Shaping a minibinder against a DUF1036 protein

The binder covers a surface made mostly of beta strands on the DUF1036 domain-containing protein from Roseibium. A strand near the target's C-terminus offers its backbone for pairing, with neighbouring strands and loops on either side.

Target sequence: MAAARLAVFLCAVALANTAEAGLRVCNGSVDLVNIAIGYETEDGLRTEGWWTITANACSQVLQEPLRQTKYYLHVADGFSESRLGGDITLCIREEKFVLYDGDQCWQRGLIEADFFQIETEGAEDWTVLLSYD

Starting binder, 78 residues: MRIFYIRFHRNDDNPVLIVEDGDTGEEYTFVLPGFSPFSNYDAWFDEESDQLYLRDLDRNETYVLSLRDKRVEVLPDQ

Predicted structure:
Amino acid sequence: MAAARLAVFLCAVALANTAEAGLRVCNGSVDLVNIAIGYETEDGLRTEGWWTITANACSQVLQEPLRQTKYYLHVADGFSESRLGGDITLCIREEKFVLYDGDQCWQRGLIEADFFQIETEGAEDWTVLLSYD
Amino acid sequence: MRIFYIRFHRNDDNPVLIVEDGDTGEEYTFVLPGFSPFSNYDAWFDEESDQLYLRDLDRNETYVLSLRDKRVEVLPDQ
């Protein structure tokens, strides 16, 4: 009886543990980068920011197994300048954000930003290493 | 900016690391006994040497992957 109750509590606590798979972004440059991500959900195309990653370090930006085959990444340096062109324009905000639907950014009081596409080919765990000259 | 994609093929015995060069689309495969994809690690690429570094922060070891030679070297703990 006690072991079964303990197991139930441990299972509930285990749901608070970090996921074993997901999306990791690594900053291989000498400067800070600021990261926003995008991916499709049932509620629309979601964008989320910010992660600040120091030189030669990684951040686990998604901590659950990846469900989509396409993810989008926006990379900005410490001066808020975009470092990579993009495949799609989506919406961001200067402060920490979660946004849905990646269009009509200005009409919604949001900022347009270029995101490049990552194709995971069905992998549940994916790492993107950003390398600068 | 250059981009690499890194993923693991989860095998029963040994994880197989797959590195994809985002510019060329070329894939490199490495078997890294002792390296865990779920370990806390950092990664970076050194353009001068054409080598990718994986630092396992849990074991304080660094794996150096030579992409052209498809070789792995483990650097001793500093």
């Amino acid at each position: 009886m006690a072991a079964a109750r303990l197991a139930v509590f441990l299972c509930a606590v285990a749901l608070a543990n970090t996921a074993e798979a997901g999306l990791r972004v690594c900053n291989g440059s000498v400067d800070l980068v600021n990261i926003a991500i995008g991916y499709e959900t049932e509620d629309g195309l979601r964008t989320e920011g910010w992660w600040t990653i120091t030189a030669n370090a990684c951040s686990q930006v998604l901590q659950e197994p990846l469900r989509q085959t396409k993810y989008y990444l926006h990379v900005a340096d410490g001066f808020s300048e975009s470092r990579l062109g993009g495949d799609i324009t989506l919406c961001i905000r200067e402060e920490k954000f979660v946004l849905y639907d990646g269009d009509q950014c200005w009409q919604r009081g949001l900022i347009e930003a270029d995101f490049f596409q990552i194709e995971t080919e069905g992998a549940e765990d994916w790492t993107v290493l950003l390398s600068y000259d | 900016m250059r981009i690499f994609y890194i993923r693991f093929h989860r095998n029963d015995d040994n994880p197989v690391l797959i590195v994809e060069d985002g510019d060329t689309g070329e894939e490199y495969t490495f078997v890294l006994p002792g390296f865990s994809p779920f370990s806390n690690y950092d990664a970076w690429f050194d353009e001068e040497s054409d080598q990718l570094y994986l630092r396992d922060l849990d074991r304080n070891e660094t794996y150096v992957l030579s992409l052209r030679d498809k070789r792995v070297e483990v650097l001793p703990d500093q």

The binder's first strand pairs with target Thr127, Leu129 and Ser131, while its fourth lies against target Arg24, Cys26 and Asn56 to Cys58. All structures and outcomes here are model predictions, not experimental results. Each design makes substitutions in the best binder so far, the working design, and is compared with it.

Design 1 changes arginine 7 to methionine, arginine 10 to histidine and alanine 43 to leucine. Arg7 rests on target Trp126, Arg10 grazes target Asp125, and Ala43 meets target Cys26. Is this predicted to strengthen or weaken binding?

Prediction: Weaken it greatly. The binder can no longer be placed reliably. Leucine may crowd target Cys26, but the arginine substitutions could also contribute.

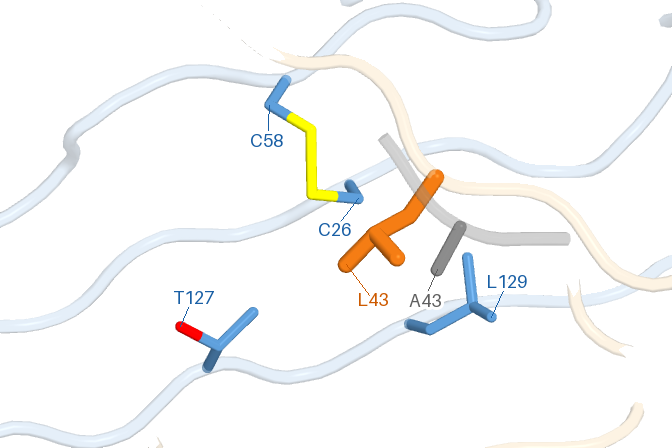
Alanine 43 to leucine near target Cys26 and Cys58, with the old side chain gray, the new one orange and target residues blue. Throughout, dashed lines are the polar contacts of just the one model drawn; the text follows the consensus of the predictions, so the two can differ.

Design 2 changes methionine 1 to threonine, aspartate 42 to isoleucine and phenylalanine 45 to leucine. Met1 touches target Arg83, Leu84, Leu130 and Tyr132, Asp42 hydrogen-bonds to the target's Cys58 backbone, and Phe45 skims target Leu129 and Ser131. What verdict would you give?

Prediction: Unfavourable; modelled binding falls sharply. Thr1 keeps only target Leu130, and Ile42 touches target Cys58 without the hydrogen bond. Lost reach at one position and lost polarity at the other may both matter.

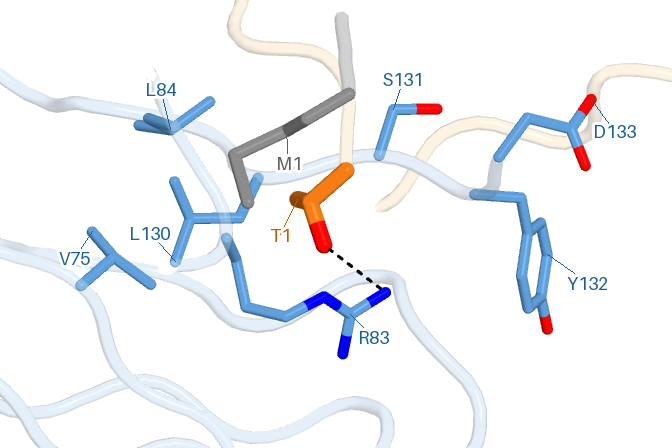
Methionine 1 to threonine near target Arg83, Leu84, Leu130 and Tyr132.

Design 3 changes isoleucine 6 to leucine and tyrosine 41 to tryptophan. Ile6 pairs with target Thr127; Tyr41 hydrogen-bonds to that threonine and lies against target Arg24. True or false: this strengthens binding.

Prediction: True, computed binding improves, and this becomes the working design. Leu6 also reaches target Leu129, while Trp41 keeps target Arg24 and trades the threonine hydrogen bond for packing. Broader nonpolar contact from either residue may explain the gain.

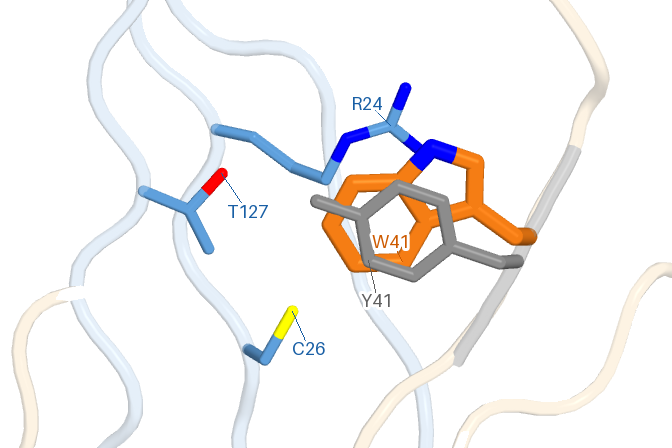
Tyrosine 41 to tryptophan near target Arg24, Cys26 and Thr127.

Design 4 changes phenylalanine 4 to arginine and proline 37 to tryptophan. Phe4, in the pairing strand, covers target Leu129 and Ser131; loop residue Pro37 brushes target Ala19 and Arg24. Pick the word for its binding: stronger or weaker?

Prediction: Much weaker, with no dependable arrangement of the modelled complex. A charge probably suits the target's leucine poorly, and tryptophan may also disturb the binder's loop.

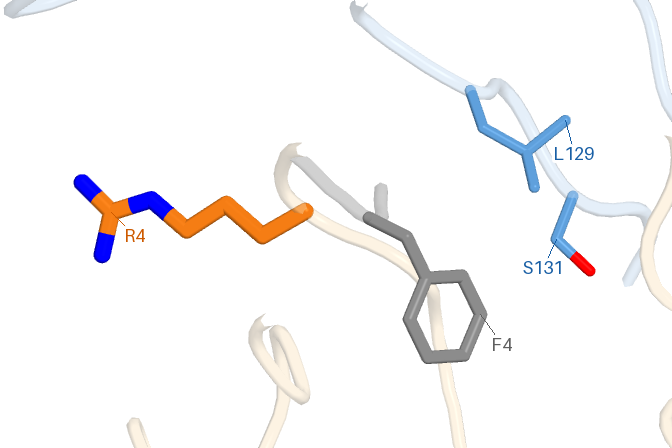
Phenylalanine 4 to arginine near target Leu129 and Ser131, overlaid on the earlier design's pose.

Design 5 changes arginine 7 to lysine, serine 39 to glycine and glutamate 47 to lysine. Arg7 lies on target Trp126. In the binder's loops, Ser39 grazes target Arg24, and Glu47 skims target Ser131 and Tyr132. Is it a stronger or weaker binder than the working design?

Prediction: Stronger in the model, so all three are carried forward. Lys7 stays on target Trp126, Lys47 meets target Asp133, and the Gly39 backbone hydrogen-bonds to target Arg24. Glycine's flexibility and a positive charge near aspartate could both help.

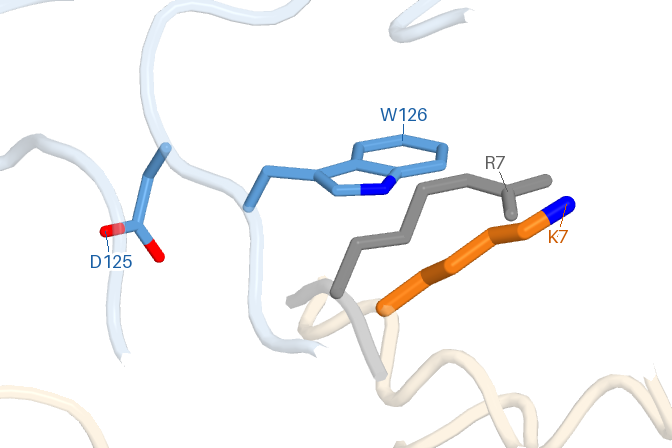
Arginine 7 to lysine near target Asp125 and Trp126.

Design 6 changes lysine 7 to methionine and phenylalanine 38 to tyrosine. Lys7 touches target Trp126, and loop residue Phe38 nestles against target Ala19, Glu20, Ala21 and Asp125. Is this predicted to strengthen or weaken binding?

Prediction: Weaken it. Met7 retains the tryptophan contact, but Tyr38 loses target Ala19 and Asp125. The added hydroxyl may fit poorly, or this acidic region may prefer a positive residue at binder position 7.

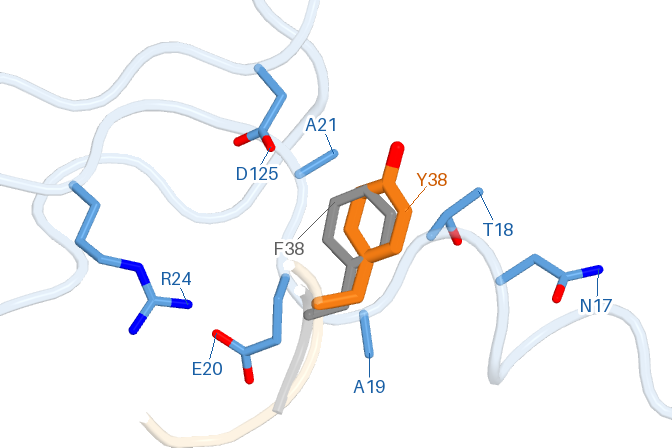
Phenylalanine 38 to tyrosine near target Ala19, Glu20, Ala21 and Asp125.

Design 7 changes isoleucine 3 to valine, glutamate 73 to arginine and valine 74 to threonine. Ile3, in the pairing strand, touches target Leu84 and Phe116; the others make no lasting target contact. What is your verdict?

Prediction: Neutral; expected binding is flat, and the working design stays. The shorter Val3 loses target Phe116, suggesting that this contact is dispensable.

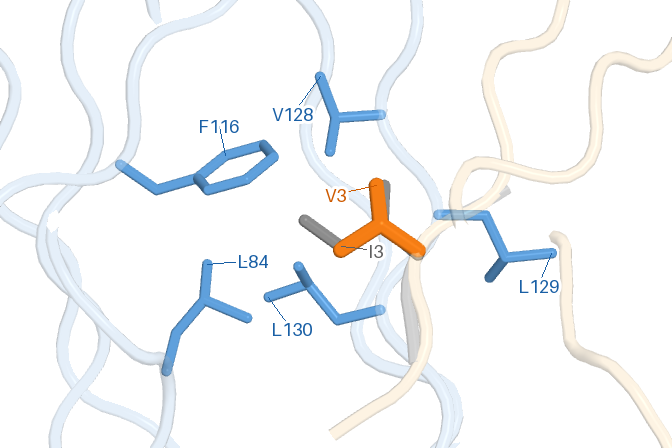
Isoleucine 3 to valine near target Leu84 and Phe116.

Design 8 changes tryptophan 44 to leucine and phenylalanine 45 to histidine, both in the fourth strand. Trp44 leans on target Asn56, and Phe45 brushes target Gly28, Leu129 and Ser131. True or false: this strengthens binding.

Prediction: False; computed binding gets far weaker. Leu44 keeps target Asn56 and His45 hydrogen-bonds to target Ser131, but binder residues 41 to 43 lose their contacts with target Cys26 and Cys58. The pair may shift the strand.

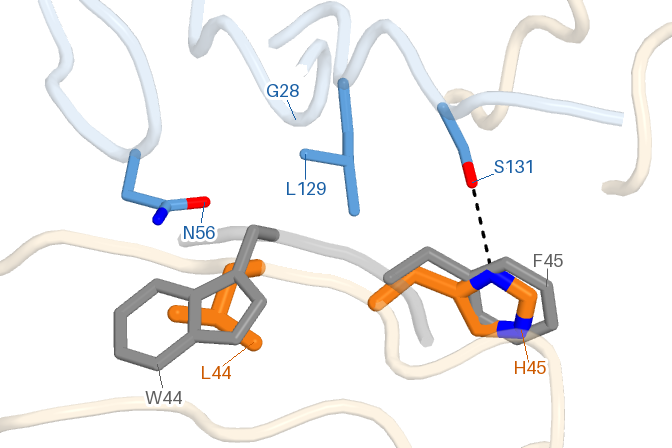
Tryptophan 44 to leucine and phenylalanine 45 to histidine near target Asn56 and Ser131.

Design 9 changes serine 36 to asparagine, leucine 52 to valine and arginine 71 to valine. Only Leu52, in the fifth strand, consistently touches the target, at Leu129. Which word fits its binding: stronger or weaker?

Prediction: Stronger as modelled, making this the working design. Val52 only grazes target Leu129, the other two still lack lasting contacts, and binder Ile3 gains target Leu130. These contacts do not clearly explain the improvement.

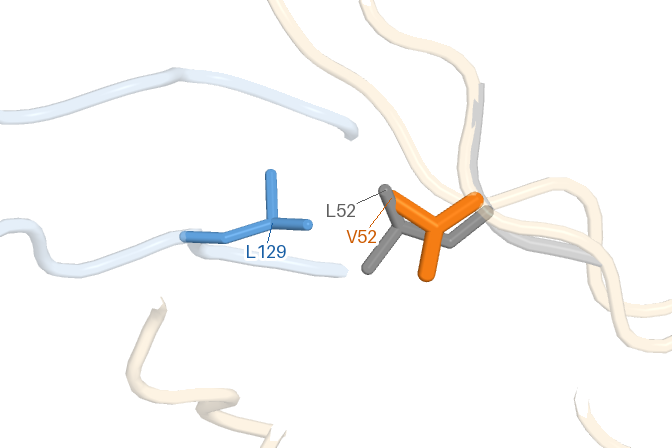
Leucine 52 to valine beside target Leu129.

Design 10 changes proline 15 to tyrosine and phenylalanine 45 to tyrosine. Pro15, in the second strand, has no regular target partner, while Phe45 now rests on target Ser131. Is it stronger or weaker than the working design?

Prediction: Neither; it is expected to be about on par and is not kept. Tyr45 holds the same contact and Tyr15 finds none, so the hydroxyls seem to add little.

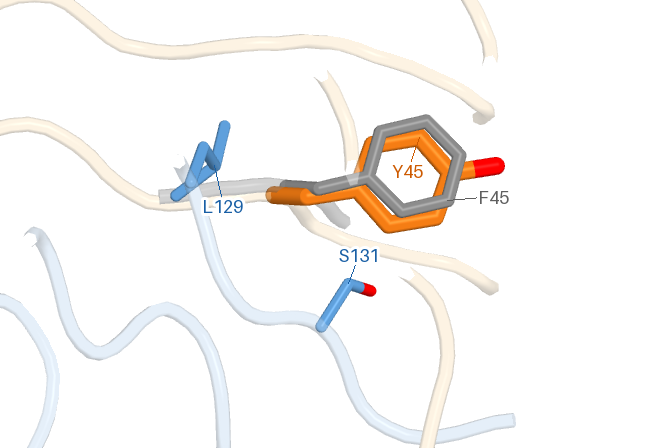
Phenylalanine 45 to tyrosine near target Leu129 and Ser131.

Design 11 changes arginine 2 to alanine, lysine 7 to serine and phenylalanine 38 to tyrosine. Arg2 pairs with target Ser131. Lys7 lies on target Trp126 and now forms a salt bridge with target Glu121. Phe38 touches target Glu20, Ala21 and Asp125. Is this predicted to strengthen or weaken binding?

Prediction: Weaken it severely. The binder's placement becomes uncertain. Shortening side chains at both ends of the pairing strand may remove support, though Tyr38 could share the blame.

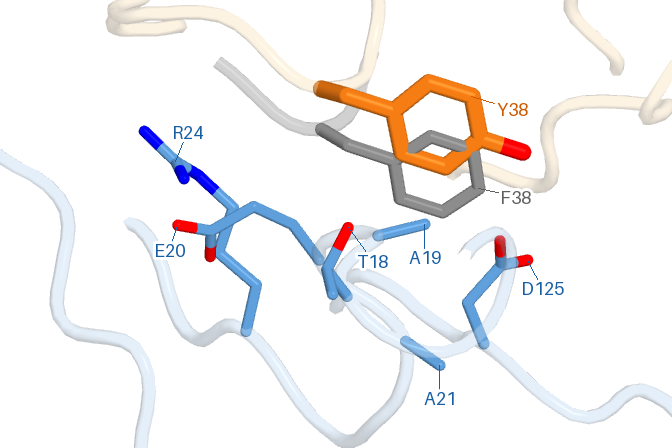
Phenylalanine 38 to tyrosine near target Glu20, Ala21 and Asp125.

Design 12 changes isoleucine 3 to valine and valine 64 to isoleucine. Ile3 touches target Leu84, Phe116 and Leu130; Val64, in the sixth strand, has no persistent target contact. What verdict would you give?

Prediction: Neutral; modelled binding holds level, and neither is kept. Val3 retains only target Leu84, which apparently suffices, and Ile64 adds no contact.

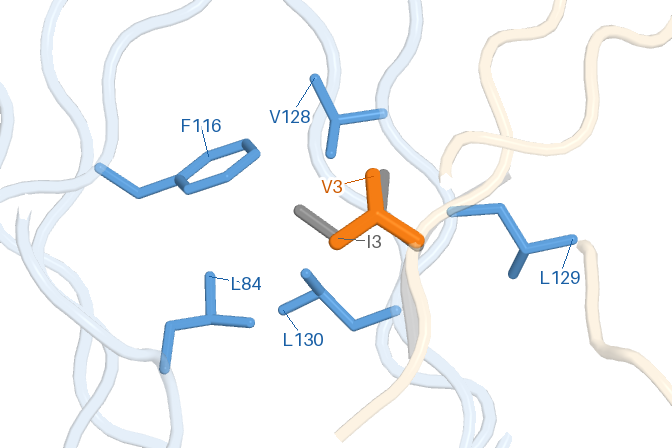
Isoleucine 3 to valine near target Leu84, Phe116 and Leu130.

Design 13 changes isoleucine 3 to valine, valine 31 to leucine and valine 64 to isoleucine. Only Ile3 engages the target, at the same nonpolar patch. True or false: this strengthens binding.

Prediction: False; computed binding is essentially unchanged, and the working design stands. Val3 again keeps only target Leu84. Adding Leu31 in the third strand makes little difference, probably because it finds no target partner.

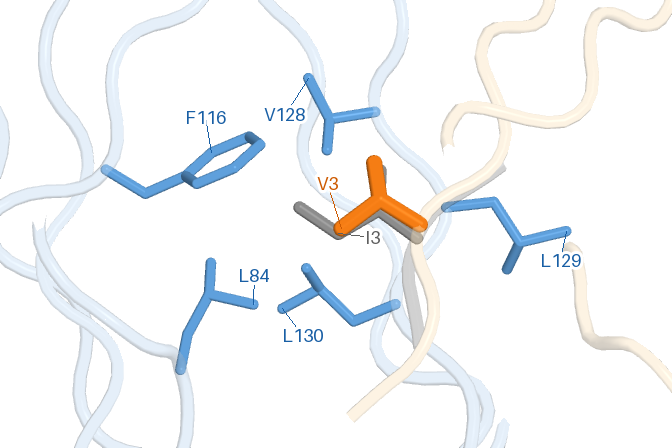
Isoleucine 3 to valine beside target Leu84, Phe116 and Val128.

Design 14 changes methionine 1 to tryptophan and phenylalanine 45 to histidine. Met1 lies against target Val75, Arg83 and Leu130, and Phe45 against target Ser131. Pick the word for its binding: stronger or weaker?

Prediction: Weaker in the model. Yet Trp1 adds contacts including target Ser29, Val33 and Leu84, and His45 hydrogen-bonds to target Ser131. Contacts alone do not explain the loss; the bulky indole may fit awkwardly, or burying histidine may be costly.

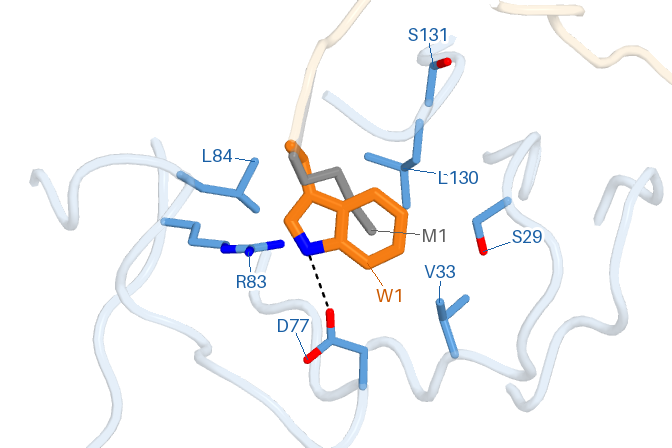
Methionine 1 to tryptophan near target Ser29, Val33, Arg83 and Leu130.

Design 15 changes isoleucine 3 to valine and phenylalanine 45 to tyrosine. Ile3 meets target Leu84, Phe116 and Leu130, and Phe45 meets target Ser131. Is it a stronger or weaker binder than the working design?

Prediction: Neither; expected binding is about equal, so it is set aside. Val3 keeps target Leu84 and Tyr45 keeps target Ser131, consistent with the tolerance seen earlier.

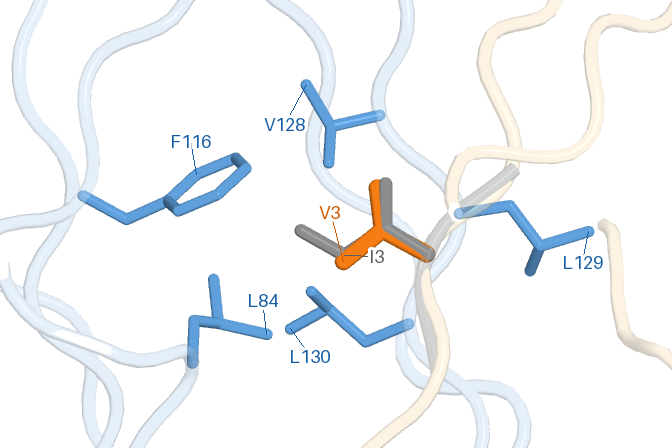
Isoleucine 3 to valine with target Leu84, Phe116 and Leu130.

Design 16 changes isoleucine 3 to phenylalanine, tyrosine 5 to tryptophan and phenylalanine 45 to asparagine. Ile3 and Phe45 sit as just described, and Tyr5 rests on target Trp126 and Val128. Is this predicted to strengthen or weaken binding?

Prediction: Neither; predicted binding stays about the same. Phe3 keeps isoleucine's partners, Trp5 adds target Phe116 and Ile118, and Asn45 hydrogen-bonds to target Ser131. Losses elsewhere, including binder Lys7's salt bridge, may offset these gains.

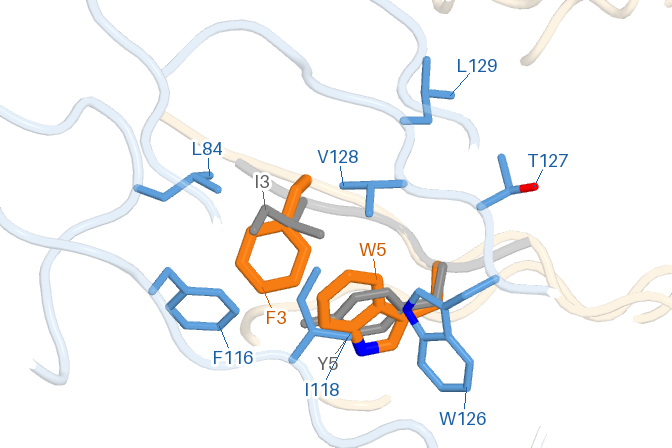
Isoleucine 3 to phenylalanine and tyrosine 5 to tryptophan near target Leu84, Phe116, Ile118 and Trp126.

The best overall is design 9, which also carries the substitutions of designs 3 and 5 and is predicted to bind far better than the starting binder.

Final sequence: MRIFYLKFHRNDDNPVLIVEDGDTGEEYTFVLPGFNPFGNWDAWFDKESDQVYLRDLDRNETYVLSLRDKVVEVLPDQ

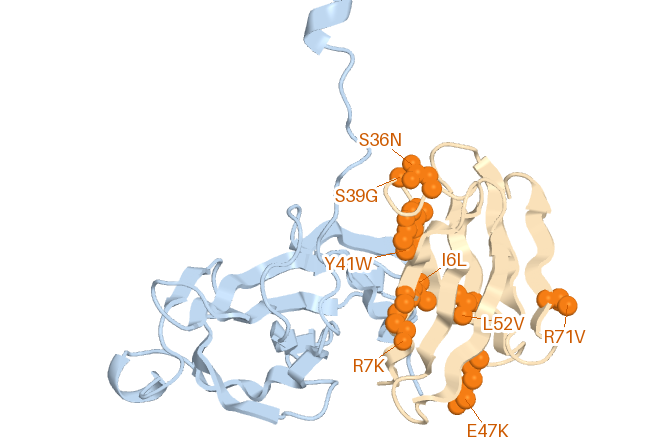
The final complex, with the target pale blue, the binder pale orange and side chains that differ from the start as orange spheres.

The predictions favour a binder whose residues 2, 4 and 6 pair backbone to backbone with target Ser131, Leu129 and Thr127. Nonpolar and aromatic side chains support that strand: Met1 by target Leu130, Phe4 on target Leu129, Tyr5 on target Trp126 and Leu6 on target Thr127. Binder Lys7 adds a positive charge beside target Glu121.

They also favour Phe38 against the target's loops, a flexible Gly39 and a broad Trp41 at target Arg24, and Asp42 bonding to the target's Cys58 backbone. A small Ala43 at target Cys26, Trp44 at target Asn56 and Lys47 by target Asp133 complete the interface. Binder position 3 appears to accept valine or phenylalanine, and position 45 tyrosine or asparagine.

Binder substitutions to avoid include threonine or tryptophan at 1, arginine at 4, methionine or serine at 7, tyrosine at 38, branched nonpolar residues at 42 to 44 and histidine at 45. Each came with other substitutions, so these warnings are tentative. More contacts alone do not guarantee better predicted binding.